# Side-chain swaps in a minibinder against a YtkA-like domain

The target is a YtkA-like domain-containing protein from Halobacteriovorax.

Target sequence: MNAILALMIFSLSTLSFANCDVFLEESNTCVAYQWTKGPFLNSGAERNFSELEVRFFDADDATETAIPKEEVEILPWMIMPNMQHGTRPVITTELANGNYLVTEIFLRKMMGWWEIRFVNSSDESVLGSFKVQE

Starting binder sequence: QLDPDIDATIRIIVDDKDDILKGKVTNLKDPDAKVSAELDKKKKTIRVKLNDQVMIVNLDDLGEDPEDLPGMTYIFKFDRDGGPFYIKIVFKKA

Folding the sequences together gives this model.
Amino acid sequence: MNAILALMIFSLSTLSFANCDVFLEESNTCVAYQWTKGPFLNSGAERNFSELEVRFFDADDATETAIPKEEVEILPWMIMPNMQHGTRPVITTELANGNYLVTEIFLRKMMGWWEIRFVNSSDESVLGSFKVQE
Amino acid sequence: QLDPDIDATIRIIVDDKDDILKGKVTNLKDPDAKVSAELDKKKKTIRVKLNDQVMIVNLDDLGEDPEDLPGMTYIFKFDRDGGPFYIKIVFKKA
Repeated sequence: MNAILALMIFSLSTLSFANCDVFLEESNTCVAYQWTKGPFLNSGAERNFSELEVRFFDADDATETAIPKEEVEILPWMIMPNMQHGTRPVITTELANGNYLVTEIFLRKMMGWWEIRFVNSSDESVLGSFKVQE
Repeated sequence: QLDPDIDATIRIIVDDKDDILKGKVTNLKDPDAKVSAELDKKKKTIRVKLNDQVMIVNLDDLGEDPEDLPGMTYIFKFDRDGGPFYIKIVFKKA
């Protein structure tokens, strides 16, 4: 009974690990992401940086194995009615598990909304994005 | 998910010596449009102009410092008959 229950729990755990949070249609690529710090850490004069972990995987790959995406820039973007802007450069580091860790993300809540953009570094086209939510 | 079509691009080079940094137009789709942009480091403002329309952004309202602008991109939307006109400002370090 205990061994069988442990196996079933193991199986259920593996089925729930990844989601296609953002779909990059042009390359049939899914993005799964998680804020490891933040997203919104600044409520006053403090200058705190958020951190985002990102995995890219082939949308048709049921194992959701991480694939490299060196050509994709991951950057914050602020959208307001008559103005948009980026931030200071973030730092993107490839982890041993094939995920990317994006650090030095500086988000300040203001009028409008923030999004994280996945941008083709060669032509600056936006491949996909998600809105930053609390 | 596409960015807006950019009608004009202006580059502002930020240096340590000048208080007012005027932008250089590097791309302009409509040759009859008069576009300009400048950074005033003392007032902490970005001034962007399309013909007789002017937008002024105070960097203090954005929580930005003029010395942190290099590497950033700003896009300004001007309303016109016939549709919006987008001016992209690219800040570079001298």

All structures and effects on binding described here are computed predictions, not measurements.

Step 1. The starting binder receives Asp3→Pro and Val57→Leu. Loop residue Asp3 forms a salt bridge with target Arg117 and touches Val126, while strand residue Val57 rests against target Met83. Predicted affinity is lower, so the start remains the working design. Leu57 keeps its contact, but Pro3 only grazes target Val126. Proline may stiffen the loop while offering little in return, although either swap could be responsible.

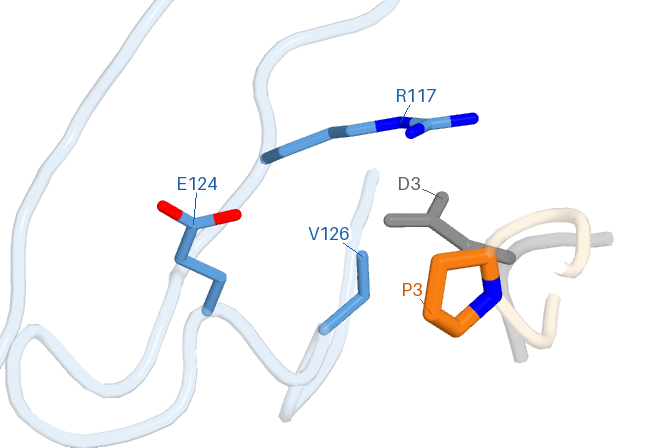
Binder Asp3→Pro, with the old side chain in gray, the new in orange, and target Arg117, Glu124 and Val126 in blue. In every panel, a dashed line is a polar contact in that particular model; the text follows the consensus of the predictions, so the two can differ.

Step 2. Leu62→Phe alters a binder loop residue lying against target Met80 and Met83, and Lys77→Leu a strand residue whose backbone pairs with target Asn82. The pair lowers predicted affinity and is dropped. Phe62 adds contact with target Met110 and a backbone hydrogen bond to Arg108, and Leu77 preserves the pairing. These contacts do not explain the loss.

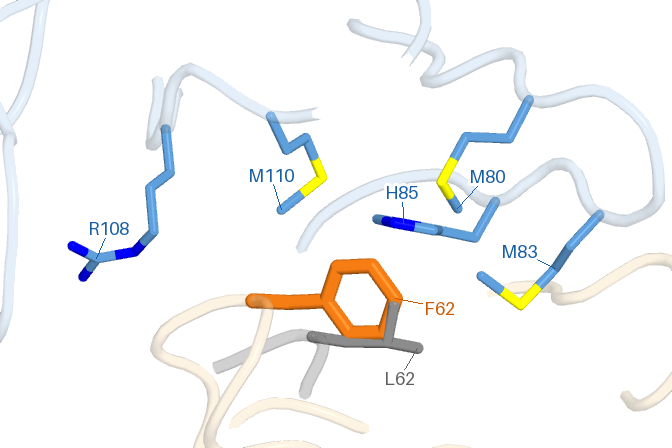
Leu62→Phe beside target Met80, Met83, Arg108 and Met110.

Step 3. Tyr74→Phe removes a hydroxyl from the binder's pairing strand, where the ring meets target Met83 and His85. Predicted affinity is much higher, and the swap enters the working design. Phe74 touches the same residues. The site probably suits a nonpolar ring, since a partly buried hydroxyl gives up water without necessarily finding another hydrogen-bond partner.

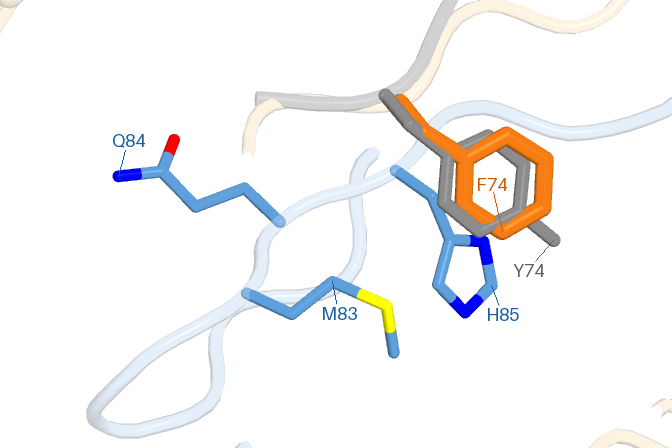
Tyr74→Phe with target Met83, Gln84 and His85.

Step 4. Leu62→Glu and Met72→Glu put acids in place of two greasy binder residues. Leu62 currently touches target Met83 and Met110, and Met72, on the pairing strand, touches target Thr87. The variant has lower predicted affinity and is set aside. Glu62 hydrogen-bonds to target His85 and Glu72 to the backbone of target Arg88, but binder Lys88 loses its salt bridge to target Glu124. The new bonds may not repay the cost of partly burying charge.

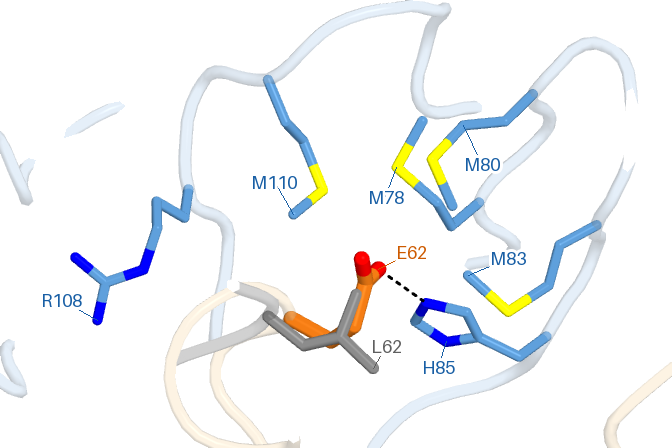
Leu62→Glu among target Met80, Met83, His85 and Met110.

Step 5. The swaps are Asp3→Asn and Ile89→Val. In the working design, Asp3 only brushes target Glu124 and Val126, and strand residue Ile89 has no lasting target contact. Predicted affinity is higher, and both are kept. Asn3 settles against target Val126, the backbone of binder Leu2 hydrogen-bonds to target Arg117, and Val89 stays off the interface. Removing a negative charge near target Glu124 may help, though the swaps are not tested separately.

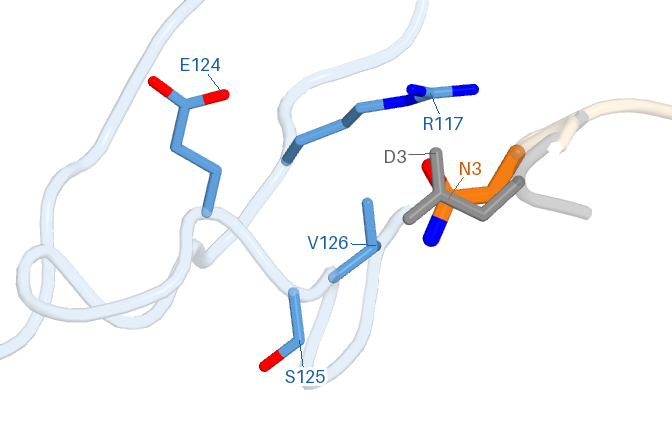
Asp3→Asn near target Arg117, Glu124 and Val126.

Step 6. Asn3→Asp restores the acid at a position touching target Val126, while Met72→Gln makes the side chain against target Thr87 and Arg88 more polar. Together they give much lower predicted affinity, and neither is retained. Asp3 forms a salt bridge with target Arg117, but binder Leu2 loses its bond to that arginine, and Gln72 no longer reaches target Arg88. The salt bridge apparently cannot offset the other changes.

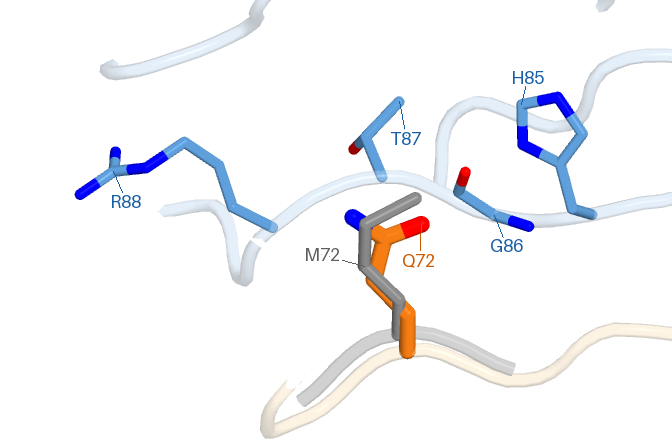
Met72→Gln alongside target Gly86, Thr87 and Arg88.

Step 7. Asn3→Thr, Leu62→Lys and Phe74→Pro replace binder residues touching, respectively, target Val126, Met83, and both Met83 and His85. Predicted affinity is far lower; the working design stands. Thr3 and Pro74 make only glancing contacts, Lys62 hydrogen-bonds to target His85, and the backbone bond to target Gly86 moves from binder Thr73 to Met72. Proline lacks both an aromatic ring and a backbone NH, so it plausibly disturbs packing and strand pairing, though the other swaps may contribute.

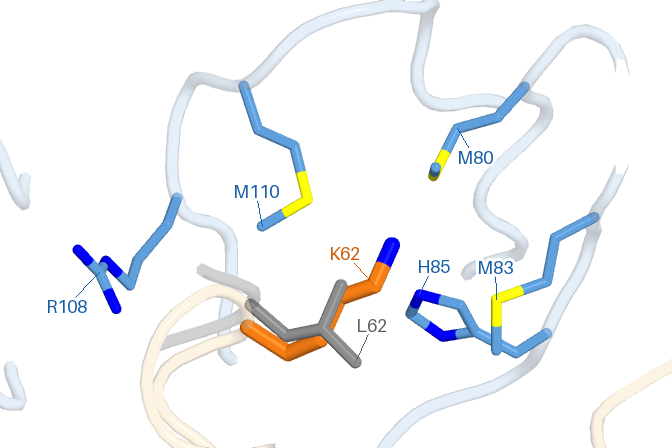
Leu62→Lys with target Met83, His85 and Met110.

Step 8. Phe74→Trp, Phe76→Trp and Lys88→Arg enlarge three binder strand residues. Both phenylalanines touch target Met83, Phe74 also meets target His85, and Lys88 pairs with target Glu124. The result is lower predicted affinity, and the swaps are discarded. Each new side chain keeps its partners, but binder Asp68 and Met72 lose their packing against target Arg88. The larger rings may nudge the neighboring interface out of place.

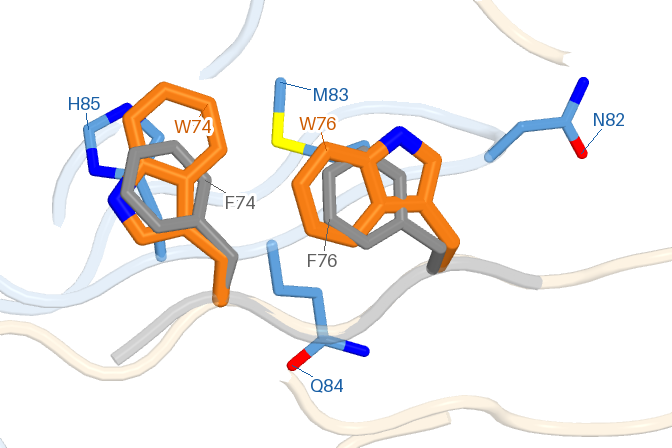
Phe74→Trp and Phe76→Trp opposite target Asn82, Met83, Gln84 and His85.

Step 9. This step combines Asn3→Trp, Asp68→Gly and Phe76→Leu. Asn3 touches target Val126, loop residue Asp68 forms salt bridges with target Arg47 and Arg88, and Phe76 lies against target Met83. With predicted affinity higher, all three join the working design. Trp3 spreads across target Trp77, Arg117 and Val126 and hydrogen-bonds to the backbone of Glu124. Gly68 and Leu76 make little contact, while binder Asp65 takes up a salt bridge with target Arg88. The broad indole ring is a plausible contributor, but its effect is not isolated.

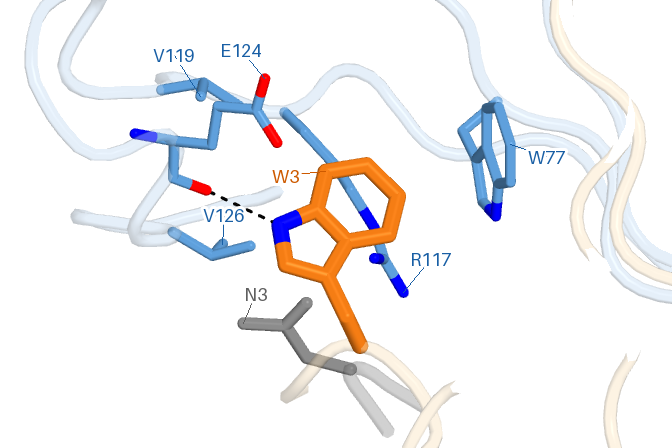
Asn3→Trp among target Trp77, Arg117, Glu124 and Val126.

Step 10. The binder receives Glu64→Pro, Phe74→His and Leu76→Ile. Loop residue Glu64 pairs with target Arg88, Phe74 covers target Met83 and His85, and Leu76 skims target Asn82 and Met83. Predicted affinity is much lower, and the set is dropped. The variant cannot be placed reliably on the target, so its contacts are unknown. Losing an acid and making the ring at 74 polar could both matter.

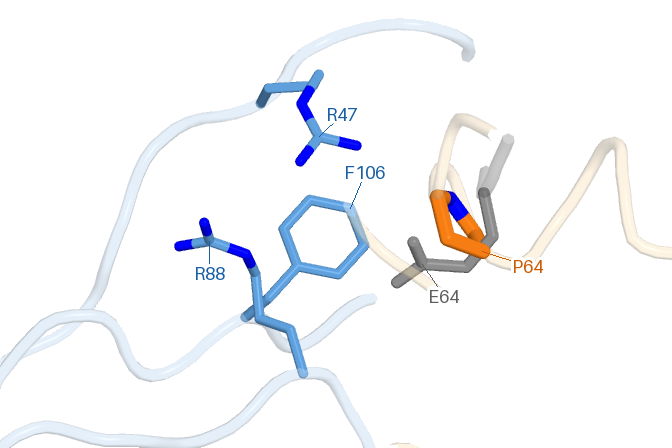
Glu64→Pro with target Arg47, Arg88 and Phe106.

Step 11. Gln1→Glu puts an acid at the binder's N-terminus, where glutamine leans on target Ile79 and Arg117. Predicted affinity is essentially unchanged, and Gln1 stays. Glu1 lightly touches target Arg117, Val126 and Ser129. Attraction to the arginine may balance the lost packing, or this terminal contact may count for little.

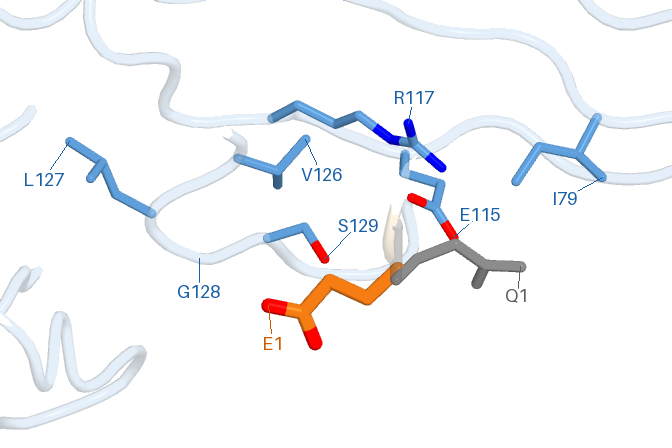
Gln1→Glu near target Ile79, Arg117, Val126 and Ser129.

Step 12. Leu62→Ser, Phe74→Ala and Lys77→Glu are made together. Leu62 now touches target His85 and Met110, Phe74 target Met83 and His85, and Lys77 target Asn82. Far lower predicted affinity leaves the working design as it is. The binder shifts: Ser62 loses target Met110, Ala74 scarcely reaches the target, and Glu77 keeps only its backbone bond. Binder Glu64 also parts from target Arg88. The smaller side chains probably leave too little nonpolar surface to seat the binder.

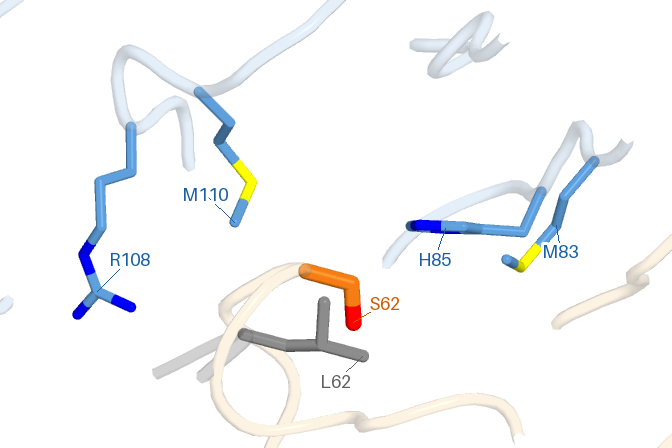
Leu62→Ser beside target Met83, His85 and Met110.

Step 13. Met72→Tyr introduces a ring where the binder's methionine lies along target Thr87 and Arg88. Predicted affinity stays about level, and Met72 is retained. Tyr72 keeps these contacts and adds target Gly86, while binder Asp65 loses its salt bridge to target Arg88. The position seems to tolerate another large side chain with ample nonpolar surface.

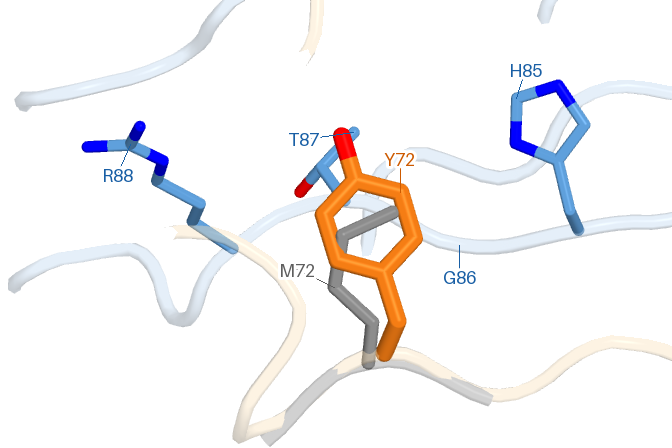
Met72→Tyr alongside target Gly86, Thr87 and Arg88.

Step 14. The swaps are Gln1→Trp, Gly63→Gln and Leu76→Asn. Gln1 touches target Ile79 and Arg117, the loop backbone at Gly63 hydrogen-bonds to target Arg47, and Leu76 grazes target Asn82 and Met83. Predicted affinity comes out far lower, and none is kept. No dependable model of the complex emerges. The loop may need glycine's backbone freedom, or asparagine may weaken the strand, but there are no contacts to check this against.

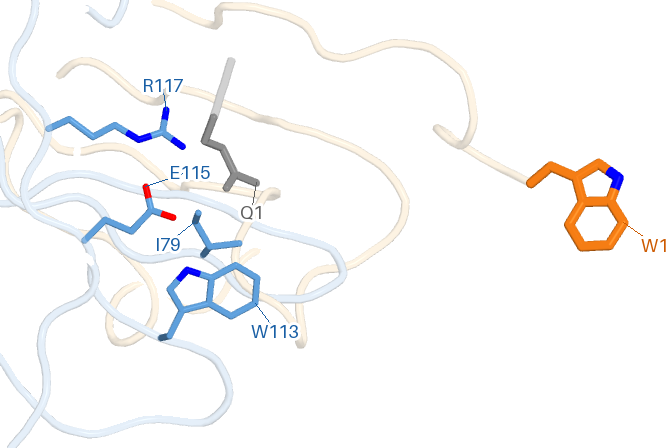
Gln1→Trp, with the variant overlaid on the working design's pose, near target Ile79, Trp113, Glu115 and Arg117.

Step 15. Pro4→Ile changes the binder loop residue that follows Trp3 and rests on target Gln84. This lowers predicted affinity, so proline remains. Ile4 hardly meets target Gln84, and binder Trp3 loses its contacts with target Trp77 and Arg117 and its hydrogen bond to Glu124. Proline's restricted backbone likely holds the neighboring tryptophan in position.

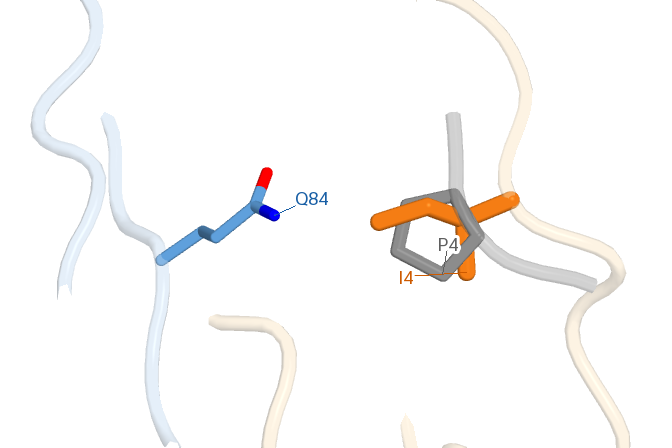
Pro4→Ile next to target Gln84.

Step 16. Gln1→Ala, Glu64→Lys and Gly68→Ala alter three binder loop positions. Gln1 touches target Ile79 and Arg117, while Glu64 pairs with target Arg88, which Gly68 just brushes. The variant is much lower in predicted affinity and is not adopted. Ala1 makes no lasting contact, Lys64 grazes target Phe106, and Ala68 remains marginal. Binder Asp65 and Met72 both lose target Arg88, suggesting that the charge reversal unsettles the contacts around this arginine.

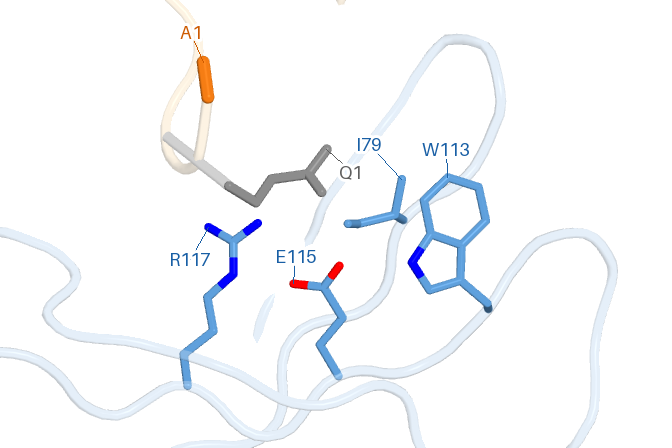
Gln1→Ala with target Ile79, Trp113, Glu115 and Arg117.

Step 17. Trp3→Lys is paired with Asp60→Tyr. Trp3 covers target Trp77, Arg117 and Val126 and bonds to Glu124, and the loop backbone at Asp60 hydrogen-bonds to target Arg108. Predicted affinity is far lower, and both swaps are dropped. Lys3 retains only target Val126, whereas Tyr60 keeps its bond and adds packing against target Arg108. Binder Asp65 and Met72 lose target Arg88. Trading the indole for a positive charge near target Arg117 is a likely cost, though Tyr60 may share the blame.

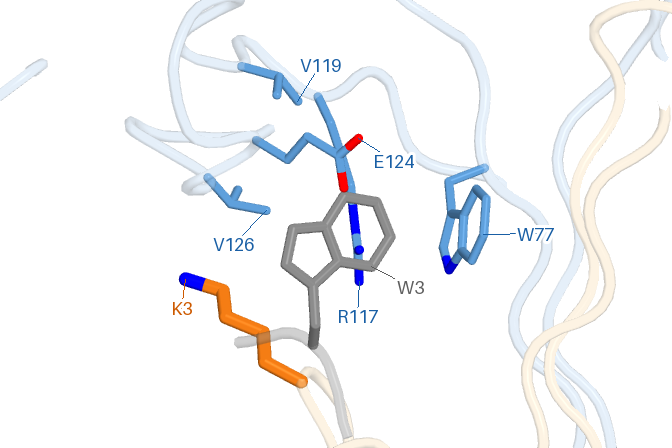
Trp3→Lys among target Trp77, Arg117, Glu124 and Val126.

Step 18. The binder takes Leu62→Phe, Glu64→Arg and Thr73→Ile. Leu62 touches target His85 and Met110, Glu64 pairs with target Arg88, and strand residue Thr73 meets target Trp77 and the backbone of Gly86. The combination gives much lower predicted affinity and is set aside. Phe62 adds target Met80 and Met83, and Ile73 keeps the threonine's contacts. Arg64 lies against target Phe106, and the salt bridges from binder positions 64 and 65 to target Arg88 disappear. As in step 16, positive charge at 64 appears unfavorable, although neither step isolates it.

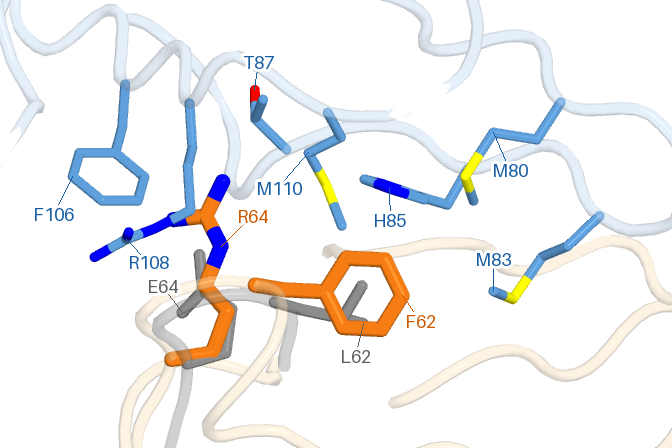
Leu62→Phe and Glu64→Arg near target Met80, Met83, His85, Phe106 and Met110.

Step 19. Asp65→Glu lengthens a binder loop acid that forms a salt bridge with target Arg88. There is no appreciable change in predicted affinity, and Asp65 stays. Glu65 only skims the arginine, so this salt bridge seems dispensable, perhaps because binder Glu64 also pairs with it.

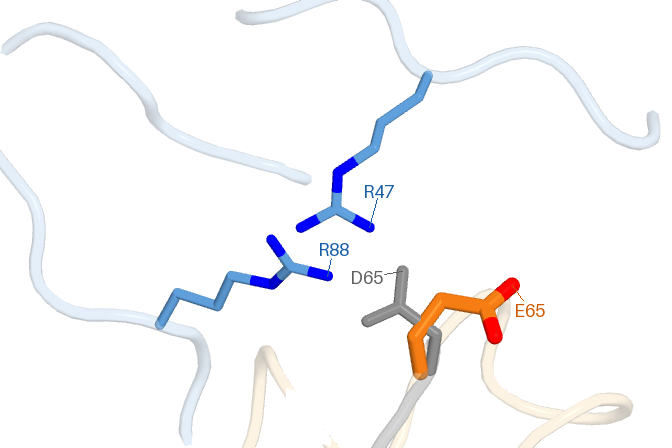
Asp65→Glu beside target Arg47 and Arg88.

The best design overall is the working design from step 9, whose predicted affinity is much higher than that of the start and whose interface is modelled with confidence. It carries Asp3→Trp, Asp68→Gly, Tyr74→Phe, Phe76→Leu and Ile89→Val.

Final binder sequence: QLWPDIDATIRIIVDDKDDILKGKVTNLKDPDAKVSAELDKKKKTIRVKLNDQVMIVNLDDLGEDPEGLPGMTFILKFDRDGGPFYIKVVFKKA

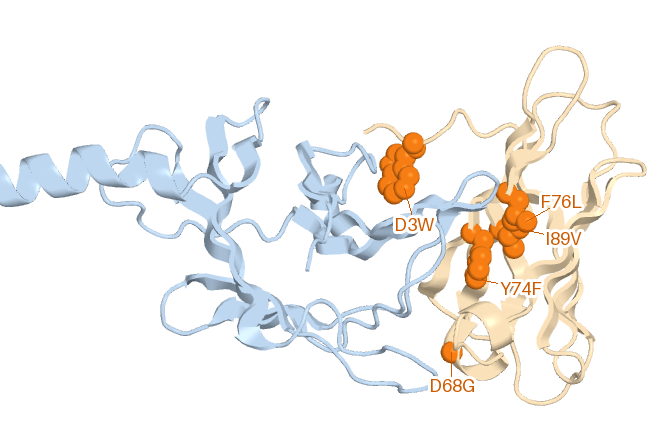
The final complex, with the target in pale blue, the binder in pale orange and side chains that differ from the start as orange spheres.

The predictions favor a binder strand that pairs its backbone at Thr73, Ile75 and Lys77 with target Gly86, Gln84 and Asn82. On that strand, position 74 does best with phenylalanine against target Met83 and His85, the clearest preference because a single swap establishes it. Position 72 accepts methionine or tyrosine against target Thr87 and Arg88. In the binder's loops, the predictions favor tryptophan at 3 over target Trp77, Arg117 and Val126, supported by proline at 4. They also favor leucine at 62 near target His85 and Met110, followed by glycine at 63 and an acid at 64 facing target Arg88.

The predictions disfavor a ring hydroxyl at binder position 74 and isoleucine in place of Pro4. Less certainly, because the swaps come in groups, they argue against smaller, bulkier or more polar residues at 74, glutamate or glutamine at 72, polar, charged or aromatic residues at 62, and positive charge at 3 or 64. Added hydrogen bonds and salt bridges do not reliably raise predicted affinity, particularly when they come at the expense of a well-fitted nonpolar side chain.